Target, HNH endonuclease: MDQEGLMFPKTQKKRKKRMKHPRSILHEKNGTCYLCMLLDGNHKKHLLLDEHHIFGGPNRMHSEETGLKVWLCLDHHTMGTLAVHRCPDTMRLMHRIGQQEYEKTHSRQQFIEIFGKSYL

Starting nanobody, numbered sequentially along the chain: QLQLVESGGGLVQPGGSLRLSCEASGFVDEIPITGWYRQAPGKQRELVAFILAAGPYQYADSVKGRFTISRDNAKNTVYLQMNSLRPEDTAIYYCAATAVVRGNRDMYWGKGTPVTVSS

The predicted pose of the binder on its target:
């Protein structure tokens, strides 16, 4: 049994074919909670923040690849009454903010093709 | 540098109306979001309304149907038309913007304009 040591059939794949996790186009990862800032005017630095993708579910990977993500404290991510996952108005706000930013360099048609509808 | 200046506050009777103005001036790369916030004595600041550069707007539930936010891009001014005012609307009203200045995203605030709704 010959070994698989022959050089030509073993072309090396790139170690990483996709980009590193893209930077957010909305928010610097600097310790602030995006919604504390937006809703309360509070620039407090948090030791622990959750990453939140603007578009979730089947669109989470698209949201990651386009940098449509922010960092949220626990209160604004899941636990508080205005949390993005508990308050439909907060979720709608985040969708609109994300689409607005994306469309600075892309068309409405391009957005809809990727995310399925328009929130603007 | 970016400055936000509010005007239009004052004393008004319940049921009355006021229009607040927020004029933006100075250097700024973009202003994706402009909003109105208010703070009553002894309370935390709360969002009242905001308007996106792309056009959509959103209101706090407590003011829906009574307040209208709008923008005049030629004057770099955002307005808050406040109708059917109630004593609980008494607060200092602040204009604020999420803005990009020399590549940095941050929130910028005006000094505020007081609104008092009282008989």
């Amino acid at each position: 049994m010959d070994q698989e040591g022959l050089m030509f059939p073993k072309t090396q794949k790139k170690r990483k074919k996709r980009m590193k996790h893209p930077r957010s186009i909305l928010h610097e990862k600097n310790g602030t909670c995006y919604l504390c800032m937006l809703l309360d005017g509070n620039h407090k630095k948090h030791l622990l923040l959750d990453e939140h993708h603007i578009f979730g579910g089947p669109n989470r990977m698209h949201s990651e690849e386009t940098g449509l993500k922010v960092w949220l404290c626990l209160d604004h991510h899941t636990m508080g009454t205005l949390a993005v996952h508990r308050c439909p108005d907060t979720m709608r706000l985040m969708h609109r903010i994300g689409q607005q930013e994306y469309e600075k360099t892309h068309s409405r048609q391009q957005f809809i093709e990727i995310f399925g509808k328009s929130y603007l | 540098q970016l400055q936000l200046v509010e005007s239009g506050g004052g004393l008004v009777q319940p049921g009355g109306s006021l229009r607040l103005s927020c004029e933006a001036s100075g250097f700024v790369d973009e202003i994706p979001i402009t909003g109105w916030y208010r703070q009553a004595p002894g309370k935390q600041r709360e969002l009242v309304a905001f308007i996106l550069a792309a056009g959509p707007y959103q209101y706090a539930d407590s003011v829906k149907g009574r307040f209208t936010i709008s923008r005049d891009n030629a004057k770099n001014t955002v307005y808050l038309q406040m109708n059917s005012l109630r004593p609980e609307d008494t607060a200092i009203y602040y204009c604020a913007a999420t803005a990009v200045v020399r590549g940095n995203r941050d929130m910028y605030w005006g000094k505020g304009t007081p609104v008092t709704v009282s008989s």

All structures and outcomes here were predicted by computer, and none was checked by experiment.

## Design 1: Phe50Leu, Gln58Phe, Asn104Arg

Carrying Phe50Leu and Gln58Phe in CDR2 and Asn104Arg in CDR3, the binder was predicted to bind far better than the starting design. Phe50 had rested on target Leu93, whereas Leu50 touched both Leu93 and Leu38, a hydrophobic patch on the target's helices. Position 58 traded a hydrogen bond to the backbone of target Asp89 for packing against Asp89 and Leu93. Neither residue at binder position 104 made a lasting contact. Better nonpolar packing may explain the gain, although this design alone could not separate the three mutations. All were carried forward.

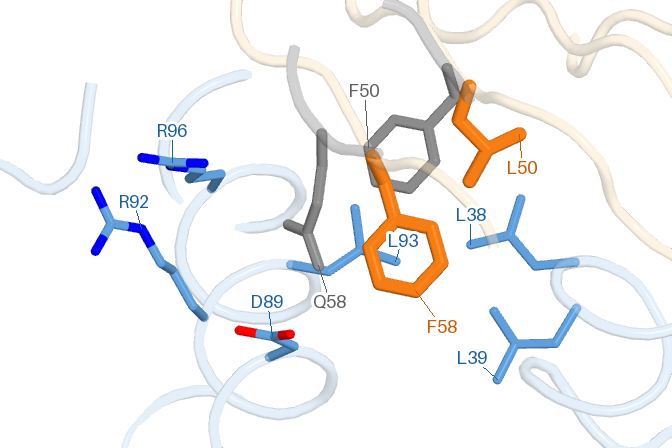
Gln58Phe and Phe50Leu near target Leu38, Asp89 and Leu93, with old side chains in gray, new ones in orange and target residues in blue. Only one of the repeated predictions is pictured each time, with dashes for its possible hydrogen bonds; the discussion ignores those that don't recur across predictions.

## Design 2: Leu50Phe

The reversal Leu50Phe was tried, and modelled binding dropped far below that of the best design so far. The ring still reached target Leu38 and Leu93, but other contacts suffered. Binder Tyr37 stopped packing against target Leu38, binder Leu47 lost its backbone hydrogen bond with target Leu39, and binder Phe58 left target Asp89. The smaller leucine probably let the surrounding surface seat more closely, and it was kept.

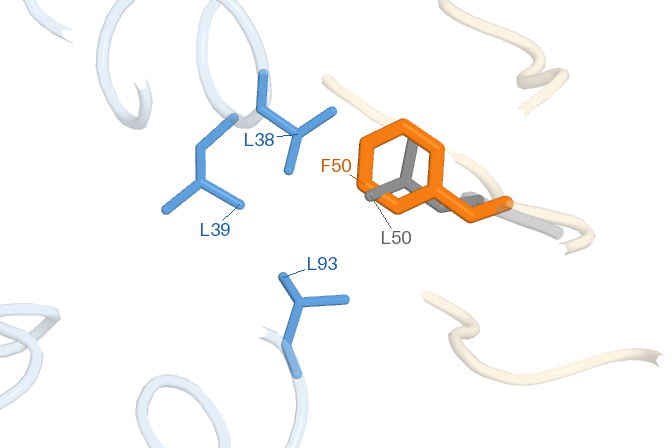
Leu50Phe beside target Leu38, Leu39 and Leu93.

## Design 3: Leu52Trp, Ala54Ser, Pro56Trp

Once Leu52Trp, Ala54Ser and Pro56Trp were made in CDR2, the binder was expected to grip far more loosely than the best design so far. Leu52 had lain against target Arg96 and Ile97, Ala54 against target Gln100 and Leu120, and Pro56 against target Arg96 and Leu120. The variant could not be placed reliably, so its contacts were unknown. Two tryptophans may have overfilled this region, but no single mutation could be blamed, and none was kept.

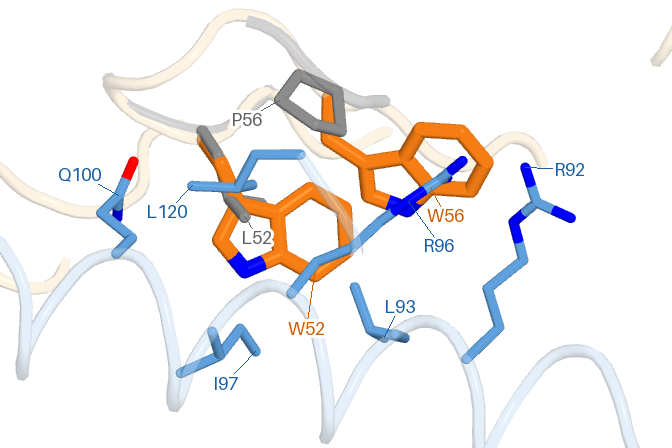
Leu52Trp and Pro56Trp, with the variant laid onto the earlier pose, near target Arg96, Ile97 and Leu120.

## Design 4: Ile33Met

With Ile33Met in CDR1, predicted binding deteriorated sharply versus the best design so far. Ile33 had bridged target Leu38 and Ile97, and no dependable binding position emerged for the variant. Methionine is also hydrophobic, which suggested that the compact, branched shape of isoleucine mattered. Ile33 stayed.

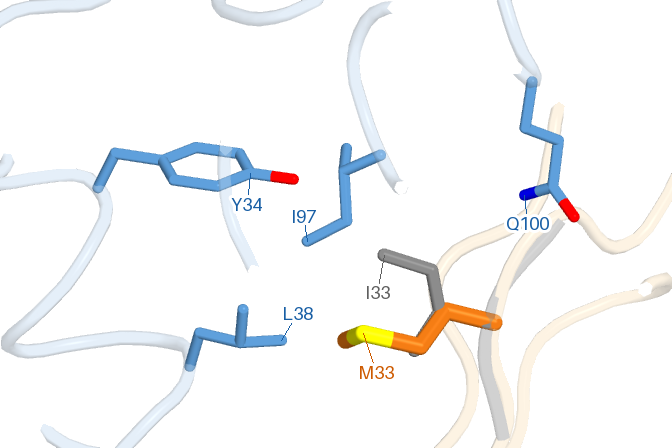
Ile33Met, with the variant laid onto the earlier pose, near target Leu38 and Ile97.

## Design 5: Tyr57Phe

For Tyr57Phe in CDR2, computed binding was far worse relative to the best design so far. Tyr57 had only grazed target Arg96, while Phe57 settled against target Leu93 and Arg96. Meanwhile, binder Ala54 left target Leu120, and target Asp89 lost both its packing with binder Phe58 and its salt bridge with binder Lys64. The new contact apparently came at the expense of more useful ones, and Tyr57 was retained.

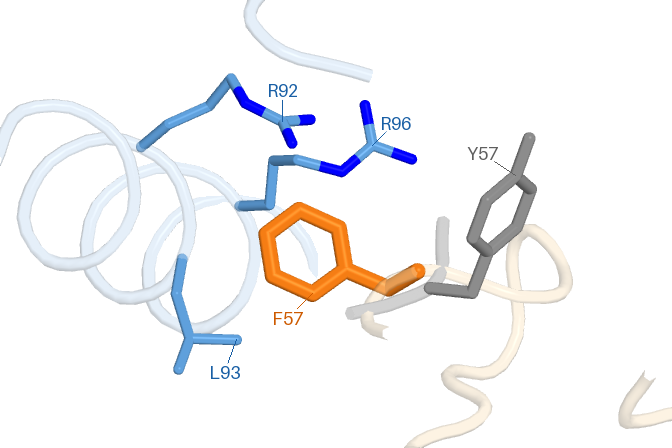
Tyr57Phe beside target Arg92, Leu93 and Arg96.

## Design 6: Pro32Asp

Carrying Pro32Asp in CDR1, the binder was greatly improved in predicted binding over the best design so far. Asp32 preserved the backbone hydrogen bond to target Gln100 and formed a salt bridge with target Lys104. Binder Glu30 gave up its own bridge to that lysine, and Asp32 also replaced it near the like charge of target Glu101. Since the charge pairing had essentially moved, position 32 was probably the better place for it. The mutation was carried forward.

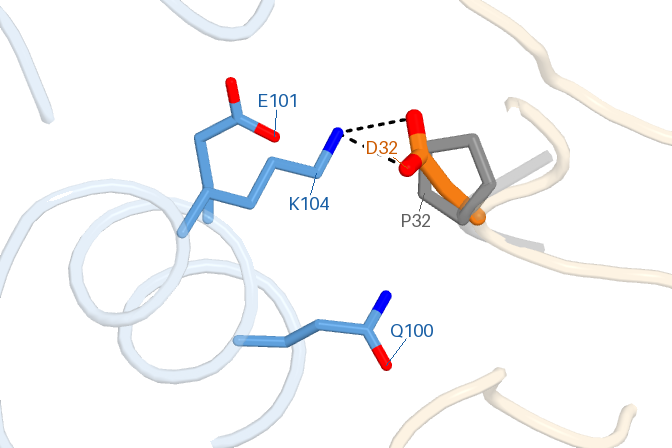
Pro32Asp beside target Gln100, Glu101 and Lys104.

## Design 7: Asp32Tyr

Asp32Tyr was tried, and modelled binding fell far below that of the best design so far. Tyr32 leaned on target Ile97, without the salt bridge to target Lys104 or the hydrogen bond to Gln100. The binder shifted, and its Tyr37 moved its hydrogen bond from the backbone of target Leu38 to that of Leu39. A large neutral ring seemed a poor substitute for the carboxylate, and Asp32 stayed.

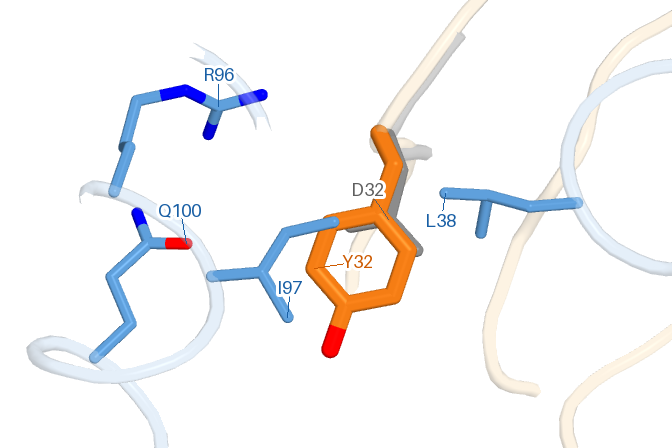
Asp32Tyr, with the old binder laid onto the new pose, near target Ile97 and Gln100.

## Design 8: Asp32Met, Phe58Thr, Arg105Asn

Once Asp32Met, Phe58Thr and Arg105Asn were made, one in each CDR, the predicted grip was far looser than that of the best design so far. In a shifted pose, Met32 only brushed target Leu38, and Thr58 lacked the ring's contacts with target Leu93 and Arg96. Arg105 had paired with target Glu101 and hydrogen-bonded to the backbone of target loop residues Ile25 and Leu26, while Asn105 simply rested on target Met37. Losing salt bridges and packing together plausibly explained the result, though their shares were unknown. The mutations were dropped.

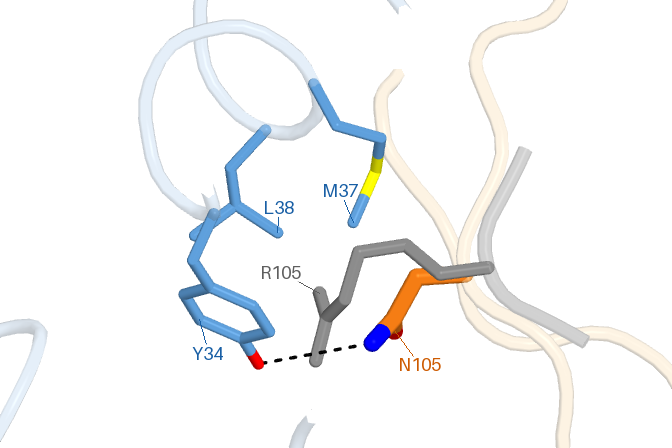
Arg105Asn, with the old binder laid onto the new pose, near target Tyr34, Met37 and Leu38.

## Design 9: Asp32Gly

With Asp32Gly, computed binding deteriorated greatly versus the best design so far. Gly32 held no stable contact, and binder Leu47, Pro56 and Phe58 lost interactions too. Binder Glu30 regained its salt bridge with target Lys104 without rescuing the design, supporting the idea that the charge worked best at position 32. Glycine may also have loosened the loop. Asp32 was kept.

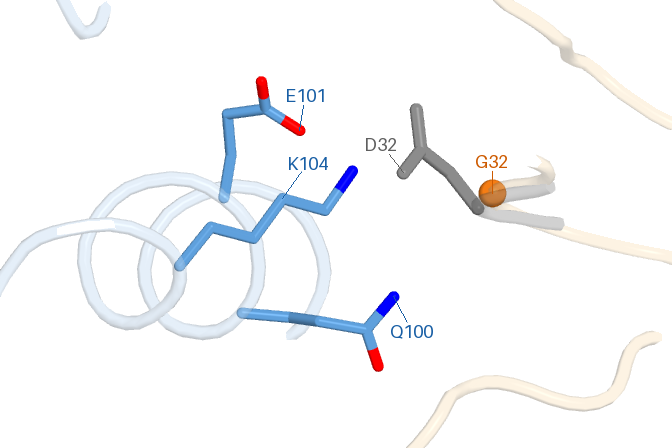
Asp32Gly beside target Gln100, Glu101 and Lys104.

## Design 10: Leu52Lys

For Leu52Lys, predicted binding was far weaker relative to the best design so far. Leu52 had nestled among target Arg96, Ile97 and Gln100, and the variant gave no trustworthy pose. Lysine would probably have put a partly buried positive charge beside that arginine. Leu52 stayed.

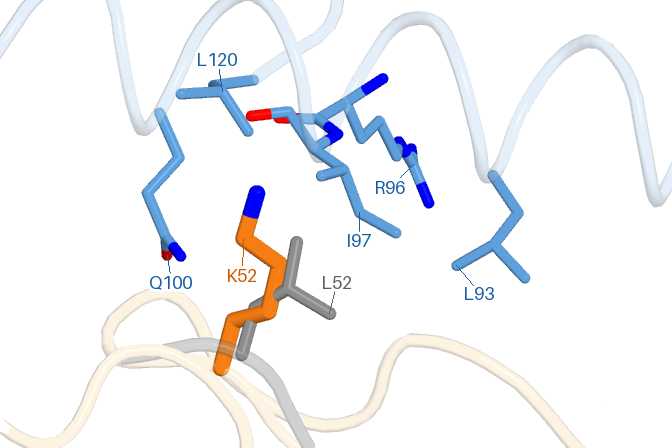
Leu52Lys, with the variant laid onto the earlier pose, near target Arg96, Ile97 and Gln100.

## Design 11: Leu50Trp, Arg105Met, Met107Thr

Carrying Leu50Trp in CDR2 with Arg105Met and Met107Thr in CDR3, the binder was severely impaired in modelled binding compared with the best design so far. The pose changed, and Trp50 met target Leu39 in place of Leu38 while retaining Leu93. Met105 lay against target Tyr34 and Met37, without arginine's salt bridge and hydrogen bonds. Position 107 exchanged packing on target Met37 and His43 for a hydrogen bond to the Met37 backbone and contact with target Gly41. Added bulk and lost charge were both plausible causes, and none of the mutations was kept.

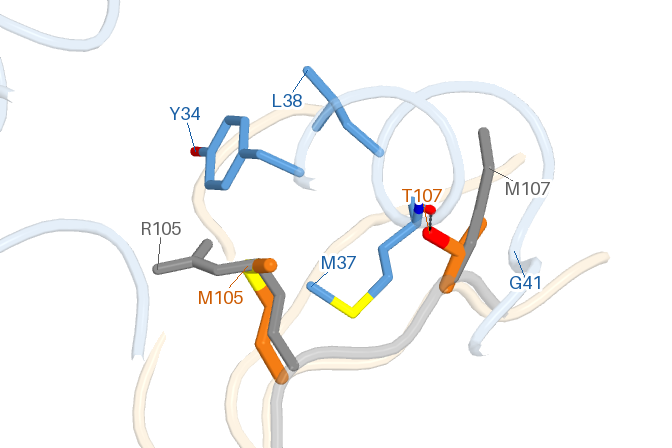
Arg105Met and Met107Thr, with the old binder laid onto the new pose, near target Tyr34, Met37 and Gly41.

## Design 12: Phe58Tyr

Phe58Tyr was tried, and predicted binding dropped below that of the best design so far. The ring stayed on target Leu93 but touched target Asp89 instead of Arg96. Phenylalanine had made those same contacts in design 1, so they did not explain the loss. The added hydroxyl may have been costly to bury. Phe58 was retained.

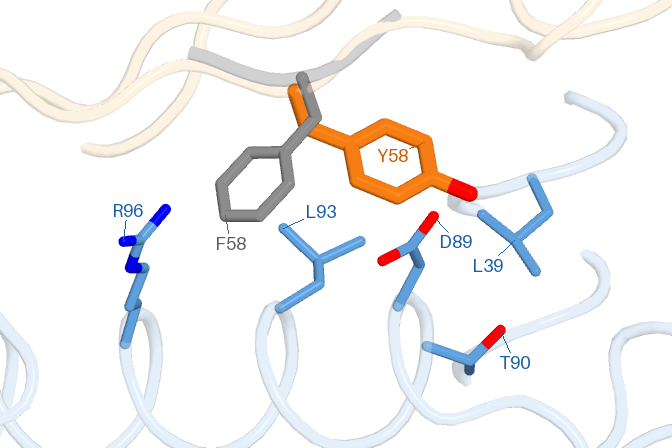
Phe58Tyr beside target Asp89, Leu93 and Arg96.

## Design 13: Met107Phe

Once Met107Phe was made, the binder was expected to hold the target far more loosely than the best design so far. Phe107 kept target Met37, left His43 and reached Tyr34 and Leu38. Although binder Glu30 and Ala53 gained contacts, target Gln100 lost its hydrogen bond with binder Asp32 and its packing with binder Leu52, and binder Ile33 left target Leu38. The rigid ring may have disturbed the fit of the other loops. Met107 stayed.

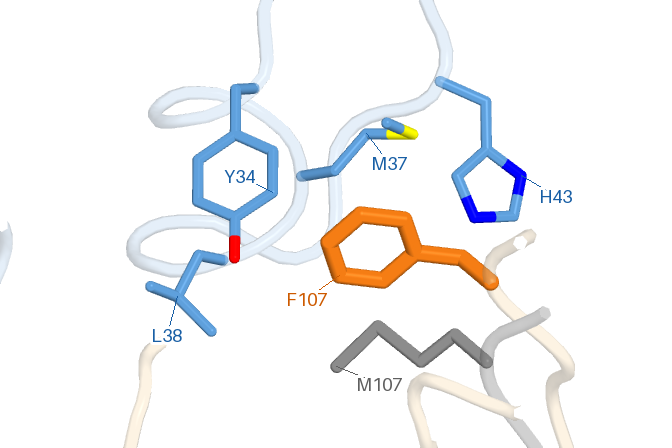
Met107Phe beside target Tyr34, Met37, Leu38 and His43.

## Design 14: Ile33Ala, Leu50Phe, Phe58Tyr

With Ile33Ala, Leu50Phe and Phe58Tyr, computed binding declined steeply versus the best design so far. Ala33 no longer reached target Leu38 or Ile97, Phe50 touched the same target residues as leucine, and Tyr58 again exchanged target Arg96 for Asp89. Both aromatic mutations had already been unfavorable alone, so the cost of shortening Ile33 could not be judged separately. All three were discarded.

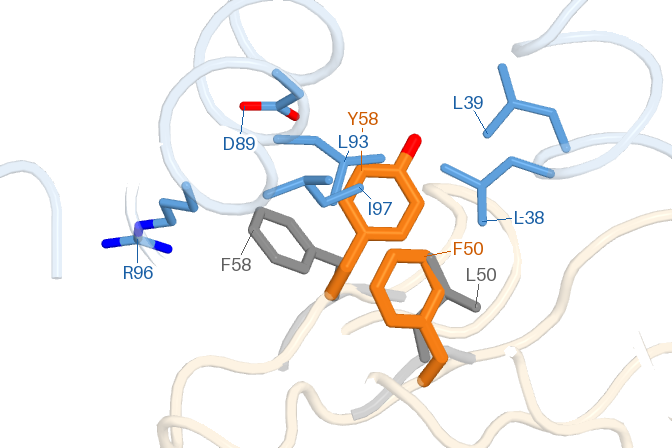
Phe58Tyr and Leu50Phe near target Leu38, Asp89, Leu93 and Arg96.

## Design 15: Ala54His

For Ala54His, modelled binding worsened relative to the best design so far. Ala54 had fitted against target Gln100 and Leu120 and hydrogen-bonded to that glutamine through its backbone. His54 made only glancing contact with the glutamine. A small side chain probably allowed the CDR2 backbone to approach closely, and alanine was kept.

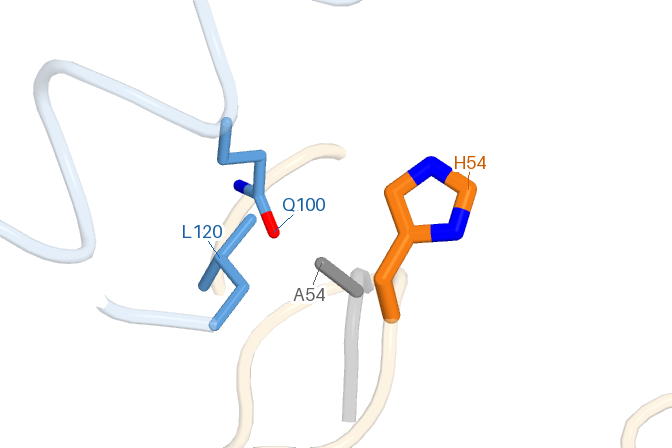
Ala54His beside target Gln100 and Leu120.

## Design 16: Thr98Leu

Carrying Thr98Leu in CDR3, the binder was improved in predicted binding over the best design so far. Thr98 had scarcely reached target Met37, whereas Leu98 packed against it. The longer, nonpolar side chain likely suited the methionine well enough to outweigh the lost contact between binder Ile33 and target Leu38. The mutation was carried forward.

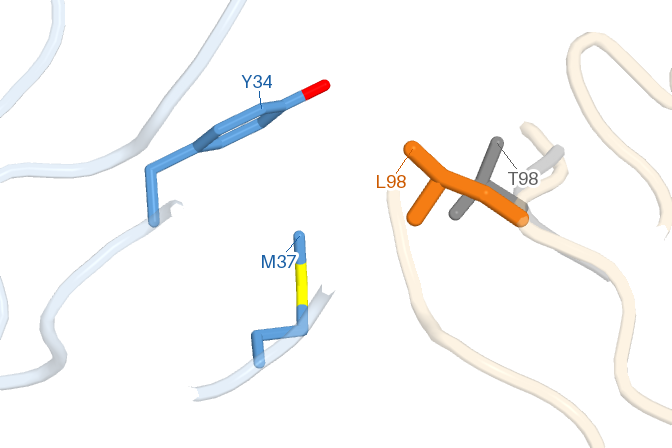
Thr98Leu beside target Tyr34 and Met37.

## Design 17: Leu52Tyr

Leu52Tyr was tried, and computed binding fell far below that of the best design so far. Tyr52 kept target Ile97 and Gln100 but lost Arg96. Binder Ala54 also left target Leu120, and binder Tyr37 left target Gly41. The site seemed to suit a compact hydrophobic residue, consistent with the lysine and tryptophan designs. Leu52 was retained.

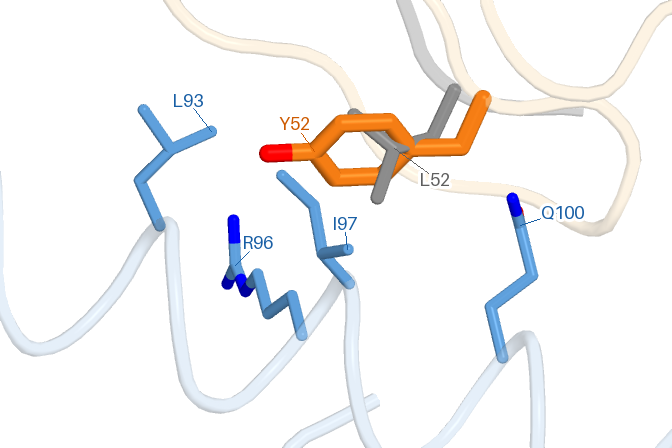
Leu52Tyr beside target Arg96, Ile97 and Gln100.

## Overall best design

Design 16 ranked highest and was predicted to bind far better than the starting nanobody. It carried Pro32Asp, Phe50Leu, Gln58Phe, Thr98Leu and Asn104Arg.

Final sequence: QLQLVESGGGLVQPGGSLRLSCEASGFVDEIDITGWYRQAPGKQRELVALILAAGPYFYADSVKGRFTISRDNAKNTVYLQMNSLRPEDTAIYYCAALAVVRGRRDMYWGKGTPVTVSS

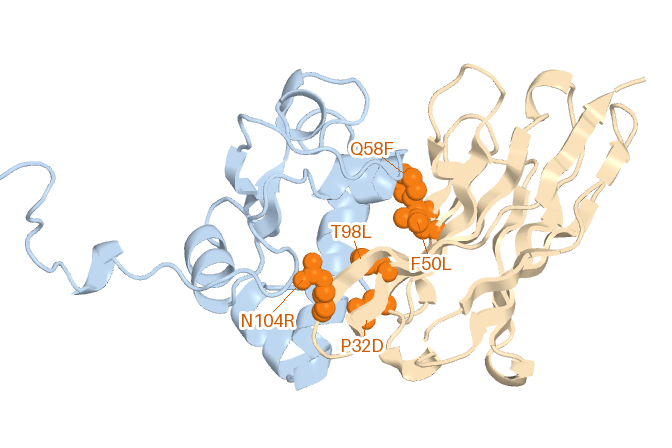
The whole final complex, with the target in pale blue, the binder in pale orange and the side chains that differ from the start as orange spheres.

## What the predictions favored

The predictions favored closely fitted hydrophobic side chains over the target's helical patch of Met37, Leu38, Leu93 and Ile97. On the binder, that meant isoleucine at 33, leucine at 50, 52 and 98, phenylalanine at 58 and flexible methionine at 107. Binder framework residues Tyr37 and Leu47, never varied, hydrogen-bonded to the target backbone at Leu38 and Leu39.

Around that patch, they favored aspartate at binder position 32 for target Lys104, and a small residue at 54 that kept the backbone near target Gln100. Binder Arg105 paired with target Glu101 and appeared worth keeping, although it was only changed alongside other residues. The changes to avoid were aromatic rings at binder positions 50, 52 and 107, lysine at 52, methionine at 33, histidine at 54, a neutral residue at 32, and either removing the hydroxyl at 57 or adding one at 58.